# Swaps in a minibinder against ubiquitin-conjugating enzyme E2 C

The starting design was a 72-residue, three-helix minibinder lying across a helix and the neighbouring strands of its target, ubiquitin-conjugating enzyme E2 C. All structures and binding outcomes here were computed, not measured.

Target sequence: MSTQNIDPAASGARNKDMSDKGNKPKDTHSVSKRLQQELMSLMMSGETGVSAFPDGDNLFKWVGTLQGAEGTVYEGLKYKLTLDFPSSYPYTAPVVKFDTPIFHPNVDTNGNICLDILKEEWSALYTVKTILISIRSLLGEPNNNSPLNTHAAELWENQVAYKKLLLEKYKKDVTDKESS

Starting binder sequence: EEDEDDAFEFFIEFVDNIKDEDERRRIARRLKRYLKELEEDLEFFPDDERMRRRLERIMRRIRRLLRRLESQ

Computed backbone of the complex, before any changes:
Amino acid sequence: MSTQNIDPAASGARNKDMSDKGNKPKDTHSVSKRLQQELMSLMMSGETGVSAFPDGDNLFKWVGTLQGAEGTVYEGLKYKLTLDFPSSYPYTAPVVKFDTPIFHPNVDTNGNICLDILKEEWSALYTVKTILISIRSLLGEPNNNSPLNTHAAELWENQVAYKKLLLEKYKKDVTDKESS
Amino acid sequence: EEDEDDAFEFFIEFVDNIKDEDERRRIARRLKRYLKELEEDLEFFPDDERMRRRLERIMRRIRRLLRRLESQ
């Protein structure tokens, strides 16, 4: 009984490797407990520039936020994301989308994100914290080989022009949307 | 409706069982930083009344955890 680790963040995530993927029953109590532990882990992690919390009473839908890392063209910009957790979580990746409009090579106009850890490289060991950190890193290090936004991908090589257009779009699509 | 409450209850038990004062202080600092992050989210995204209410609710719960940690 006094057993594994009692760290709420690690108990579910550390037990498994990729070979266990896909055989776990869809037990919503087990998934809910895992997500509770992930929330606590995120809150106690000390990470800056990311946050997430359940969107209401449904623990299977969260709002995430991330701020562009210092030293990137996204520095000082903030974005909201939605995370939708399937009943098969953590054996199936959550559906993660940008809710705030973003100009980025790997994000389309609907907020869909092309990132390998959300698809073929998903692991049951990954957590909300891992996802948010990985997406934040993607902002400054896009994969320009198979973009969802070809204009952003082509412009990326010219960082001065990229940043200028990024800030103009952010002002128009995010900042000015609220003022009128 | 109760899943978020269950998570918070588990978190209360977790922090109540932390006996090491240095660890309690570290966790309190991390919770204060997370609280500041949520406060900045409120200021940055002021247009969403649903988000504001949800943020204020979880922030209130985090402040309750901080009071428990700091009262030792």

The binder's first helix set F10, F11 and F14 against target M40, M43 and M44. Its second ran past the target's G46 to G49 loop toward K78, and its third covered target F53. Each variant was made from the incumbent, the best design so far.

## Variant 1: I to T at position 27, L to P at position 55

Binder I27 rested on target M44, and binder L55 on target F53. With both swapped, the design was predicted to bind worse. The new residues kept those partners, but salt bridges to target K78 and D55 disappeared elsewhere. Proline may have distorted the third helix, though it was not tested alone.

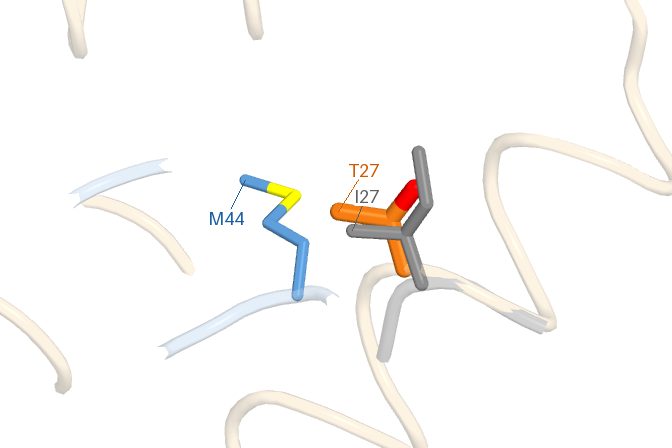
I to T at position 27 beside target M44, with the old side chain gray, the new one orange and the target blue. Here and below, any dashes link polar atoms that lie close in one sampled model; the text counts only contacts that most of the models share.

## Variant 2: D to S at position 3, F to L at position 11, R to E at position 54

Binder D3 hydrogen-bonded through its backbone to target Q36, F11 covered target M40 and M43, and R54 met target G56. The variant was predicted to bind worse. S3 had no lasting contact, L11 kept only target M40, and E54 stayed on target G56. Reduced methionine coverage, or a new acid near target D55 and D57, could explain the loss.

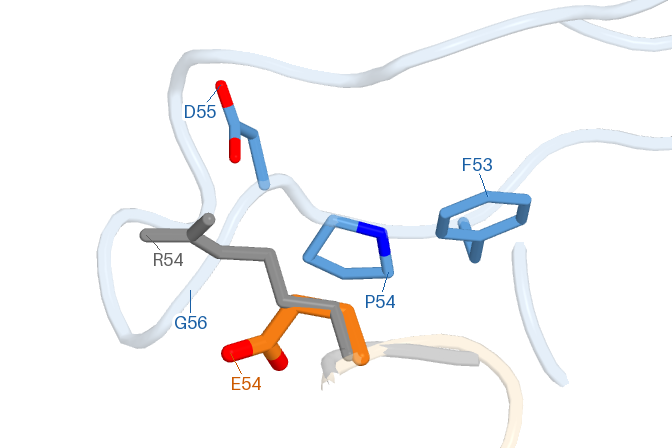
R to E at position 54, with target F53 through G56.

## Variant 3: D to Y at position 41

Binder D41 hydrogen-bonded to target S51 and T65 and formed a salt bridge with target K78. This single swap made predicted binding far worse. The binder could no longer be placed reliably, probably because a bulky, neutral ring could not replace a compact carboxylate in that polar network.

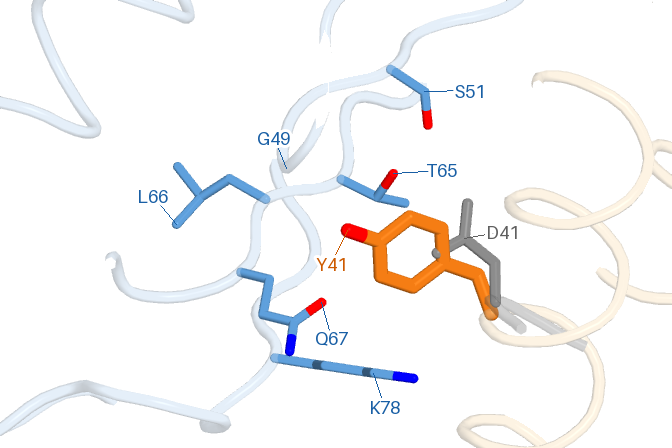
D to Y at position 41, among target S51, T65 and K78.

## Variant 4: Y to L at position 34, L to I at position 38, E to Q at position 40

Binder Y34 lay against target L42, M43 and S51 and hydrogen-bonded to the target's A52 backbone. Binder L38 touched target F53, and E40 paired with target K78. The variant was predicted to bind far worse, and its placement was uncertain. Losing the phenol, adding a β-branch within a helix or removing the charge could each have contributed.

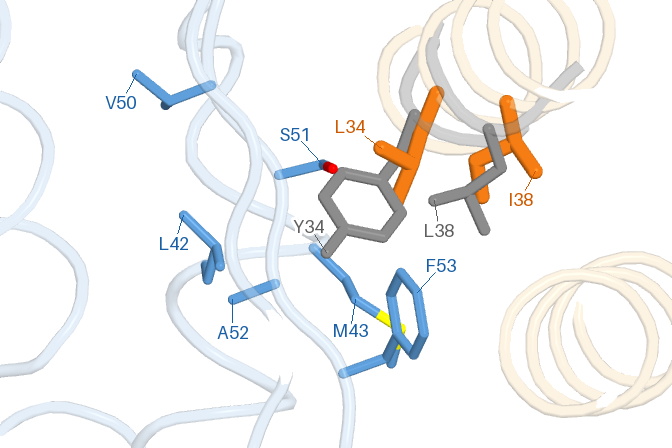
Y to L at position 34 and L to I at position 38, overlaid on the earlier pose near target M43, A52 and F53.

## Variant 5: F to Q at position 11, F to L at position 44

Binder F11 spanned target M40 and M43, while F44 spanned target K78 and Y170. Predicted binding was far worse without these rings. Q11 retained only target M40 and L44 only target K78, and contacts with target S45, T48 and G49 also went. Both rings plausibly buried surface that their replacements could not.

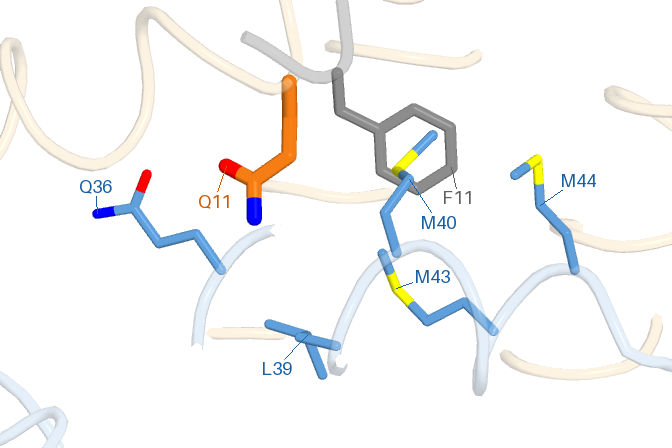
F to Q at position 11, facing target L39, M40 and M43.

## Variant 6: E to K at position 4, Y to F at position 34, E to S at position 37

Binder E4 sat near the like-charged target D57, while Y34 and E37 hydrogen-bonded to the target backbone at A52 and G49, respectively. This combination was predicted to bind worse. K4 found no stable partner, F34 kept only target M43, and S37 grazed target S51. The lost hydrogen bonds probably outweighed any relief from repulsion.

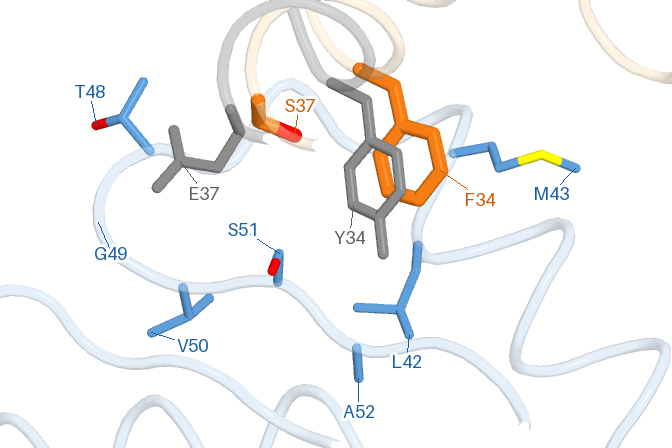
Y to F at position 34 and E to S at position 37, near target M43, G49 and A52.

## Variant 7: L to I at position 38, R to G at position 57

Binder L38 pressed against target F53, whereas R57 only brushed target D57. The pair of swaps was predicted to bind far worse, with no dependable binding mode. Isoleucine may have fitted poorly, consistent with variant 4, but glycine could also have loosened the third helix.

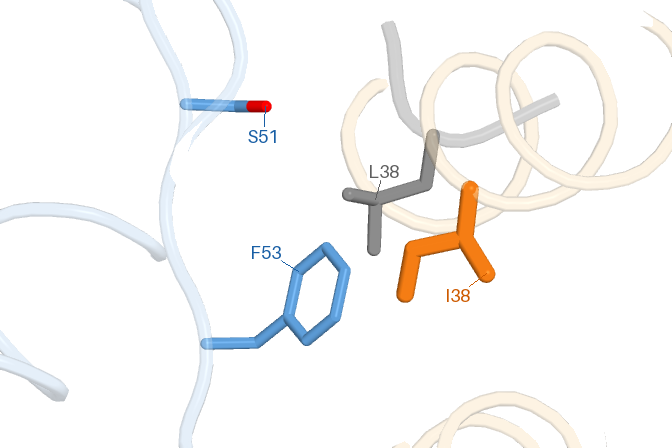
L to I at position 38, beside target S51 and F53.

## Variant 8: R to Y at position 30, E to L at position 40, F to L at position 44

Binder R30 hydrogen-bonded to the target's M44 backbone, E40 paired with target K78, and F44 leaned on target K78 and Y170. Modelled binding became far worse, and no trustworthy complex emerged. Changing both ends of the second helix's contact surface may have dislodged it.

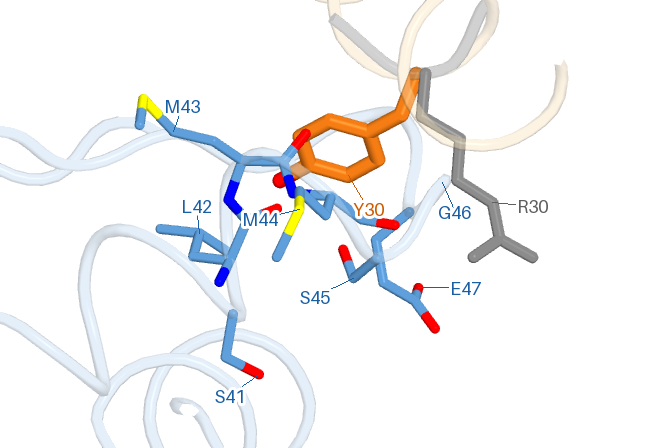
R to Y at position 30, overlaid on the earlier pose near target M44, S45 and G46.

## Variant 9: F to M at position 10, F to Q at position 45, M to S at position 51

Binder F10 touched target M40, F45 lay along target K78 to K80, and M51 reached target F53, V63 and K80. The result was predicted to bind far worse. Its contacts could not be assigned, but polar residues at 45 and 51 plausibly removed hydrophobic cover from the target's strands.

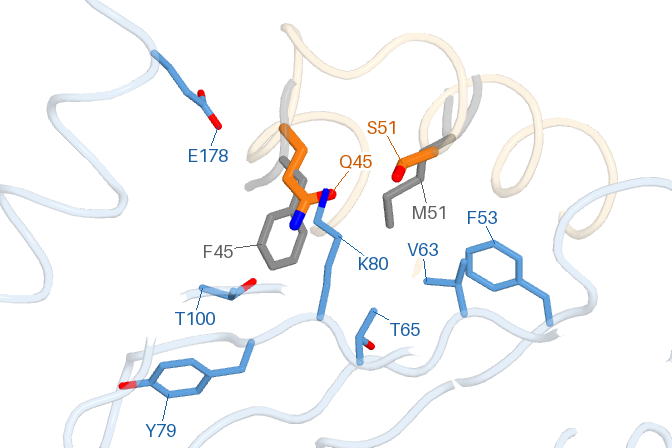
F to Q at position 45 and M to S at position 51, overlaid on the earlier pose near target F53, V63 and K80.

## Variant 10: I to N at position 27

Binder I27 sat against target M44. With asparagine, the design was predicted to bind better and became the incumbent. N27 kept that contact, while distant binder R54 gained hydrogen bonds to the target backbone at P54 and G56. The local contact did not explain the gain; the binder may have shifted slightly.

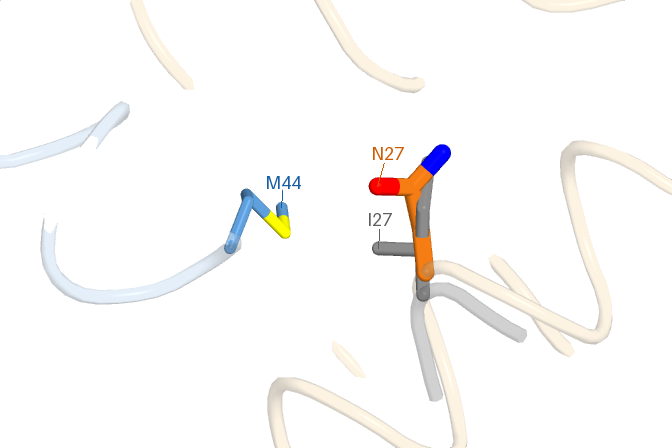
I to N at position 27, beside target M44.

## Variant 11: A to H at position 7, R to A at position 30

Binder A7 nestled against target Q36, and R30 bonded to the target's M44 backbone. Compared with the new incumbent, this variant was predicted to bind far worse. H7 scarcely reached target Q36, and A30 touched target M44 without the hydrogen bond. That missing bond was a plausible cause, as was histidine's bulk.

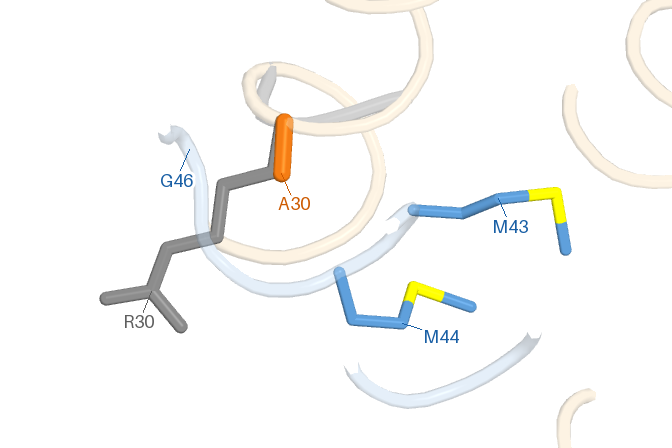
R to A at position 30 near target M43, M44 and G46, with the old binder overlaid on the new pose.

## Variant 12: R to H at position 50

Binder R50 formed a salt bridge with target D55. Predicted binding was essentially unchanged, so the incumbent stayed. H50 hydrogen-bonded to the same aspartate, apparently an adequate substitute for the charge pair.

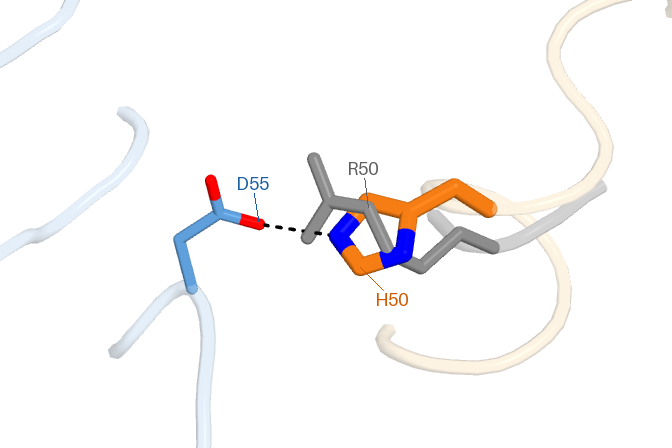
R to H at position 50, beside target D55.

## Variant 13: E to P at position 2, E to L at position 4

Neither binder glutamate held a steady target contact in the incumbent. The variant was predicted to bind better, and both swaps were carried forward. P2 settled on target H29, S32 and K33. L4 met target P54 and D57, forming a backbone-to-backbone hydrogen bond with the latter. Together they appeared to extend the interface along the binder's N-terminus.

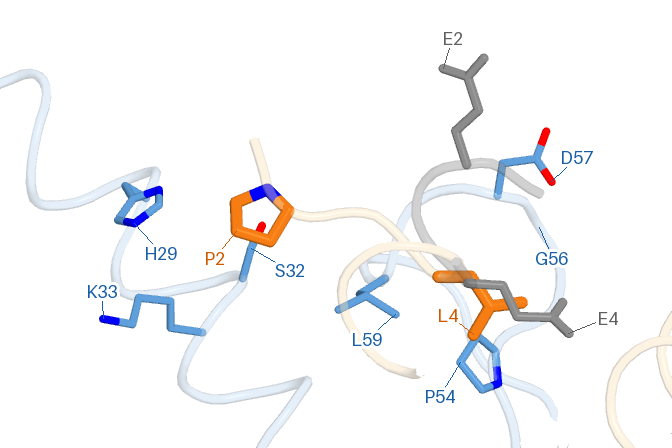
E to L at position 4 and E to P at position 2, with target H29, S32, K33, P54 and D57.

## Variant 14: E to F at position 1, R to N at position 30, I to V at position 58

Binder E1 skimmed target T28, H29 and S32, R30 bonded to the target's M44 backbone, and I58 touched target F53. The variant was predicted to bind about equally well and was set aside. N30 and V58 preserved the old contacts, perhaps explaining the tie. F1 merely brushed target G56 and D57, and P2 and L4 lost some contacts.

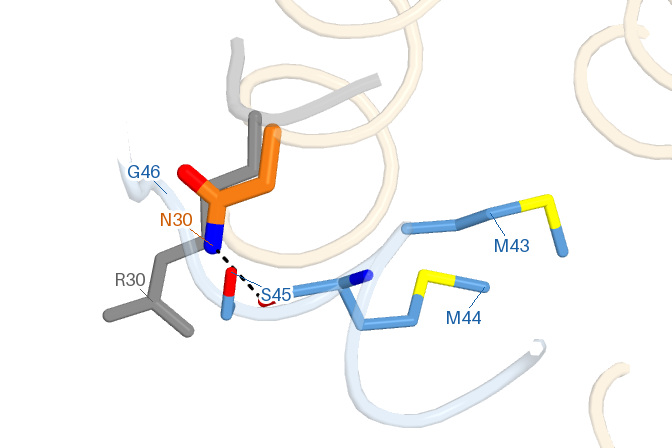
R to N at position 30, along target M43 through G46.

## Variant 15: F to A at position 14, F to M at position 45

Binder F14 rested on target M40, and F45 on target K78 to K80. Predicted binding held level, and neither swap was kept. A14 hardly touched target M40, while M45 met target F53 and K80. Repacking around the flexible methionine, including binder F44 reaching target Y79, may have compensated.

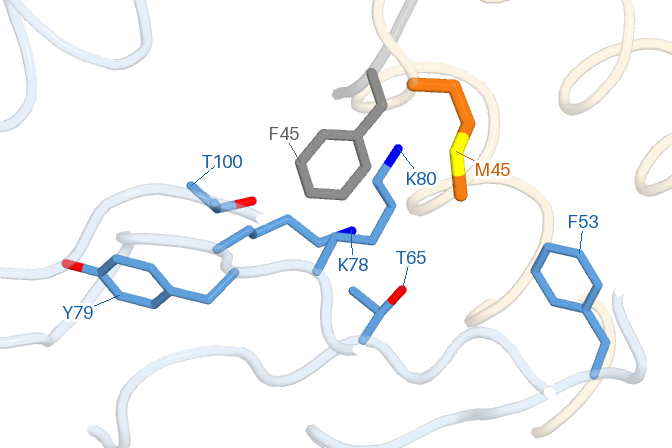
F to M at position 45, near target F53, K78, Y79 and K80.

## Variant 16: F to K at position 10, R to N at position 30, R to N at position 54

Binder F10 touched target Q36, and R30 bonded to the target's M44 backbone. Binder R54 lay on target F53 and G56 and paired with target D57. This variant was predicted to bind better and replaced the incumbent. K10 only grazed target Q36, N30 kept the backbone bond, and N54 hydrogen-bonded to the target backbone at P54 and G56. A short amide may suit that stretch, although no swap was isolated.

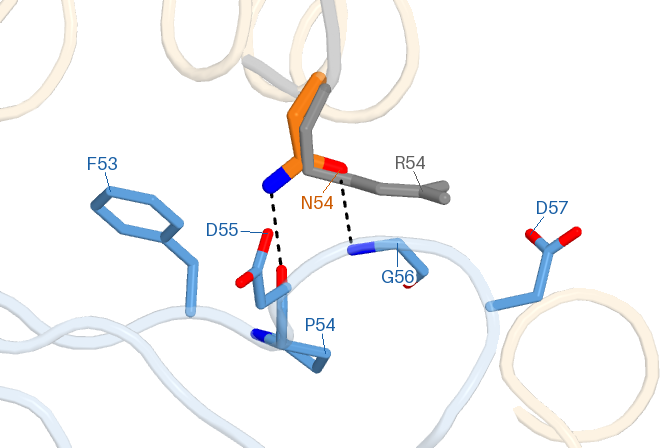
R to N at position 54, along target F53 through D57.

## The resulting design

Variant 16 was the overall best, predicted to bind far better than the start, with a confidently modelled interface. Its new residues were P2, L4, K10, N27, N30 and N54.

Final binder sequence: EPDLDDAFEKFIEFVDNIKDEDERRRNARNLKRYLKELEEDLEFFPDDERMRRNLERIMRRIRRLLRRLESQ

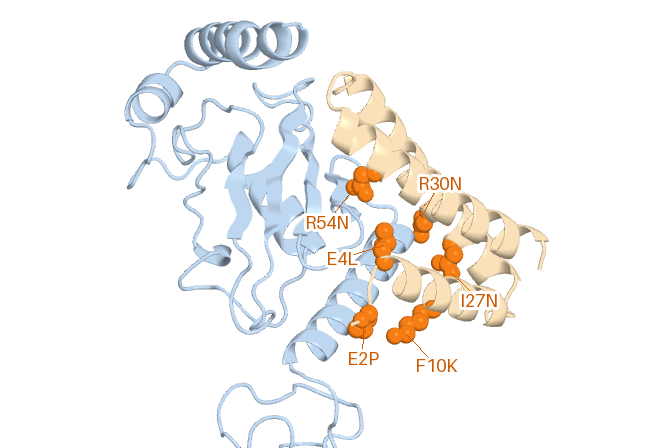
The final complex, with the target pale blue, the binder pale orange and side chains that differ from the start as orange spheres.

## What this target wants from a binder

The predictions favored hydrophobic cover secured by polar contacts. Binder F11 covered target M40 and M43, while L38, M51, L55 and I58 surrounded target F53. Along the target's K78 to K80 strand, the favored designs had an aromatic at 44 and a large hydrophobe at 45.

They also favored aspartate at 41 for target S51, T65 and K78, and side chains that hydrogen-bond to the target backbone: arginine or asparagine at 30, tyrosine at 34, glutamate at 37 and asparagine at 54. Binder N27 helped on its own, and P2 and L4 as a pair.

The clearest thing to avoid was tyrosine at 41. Combined swaps also argued, less specifically, against losing the rings at 11 and 44, giving up the backbone bonds at 30, 34 and 37, polar residues at 45 and 51, isoleucine at 38, and proline or glycine within the third helix.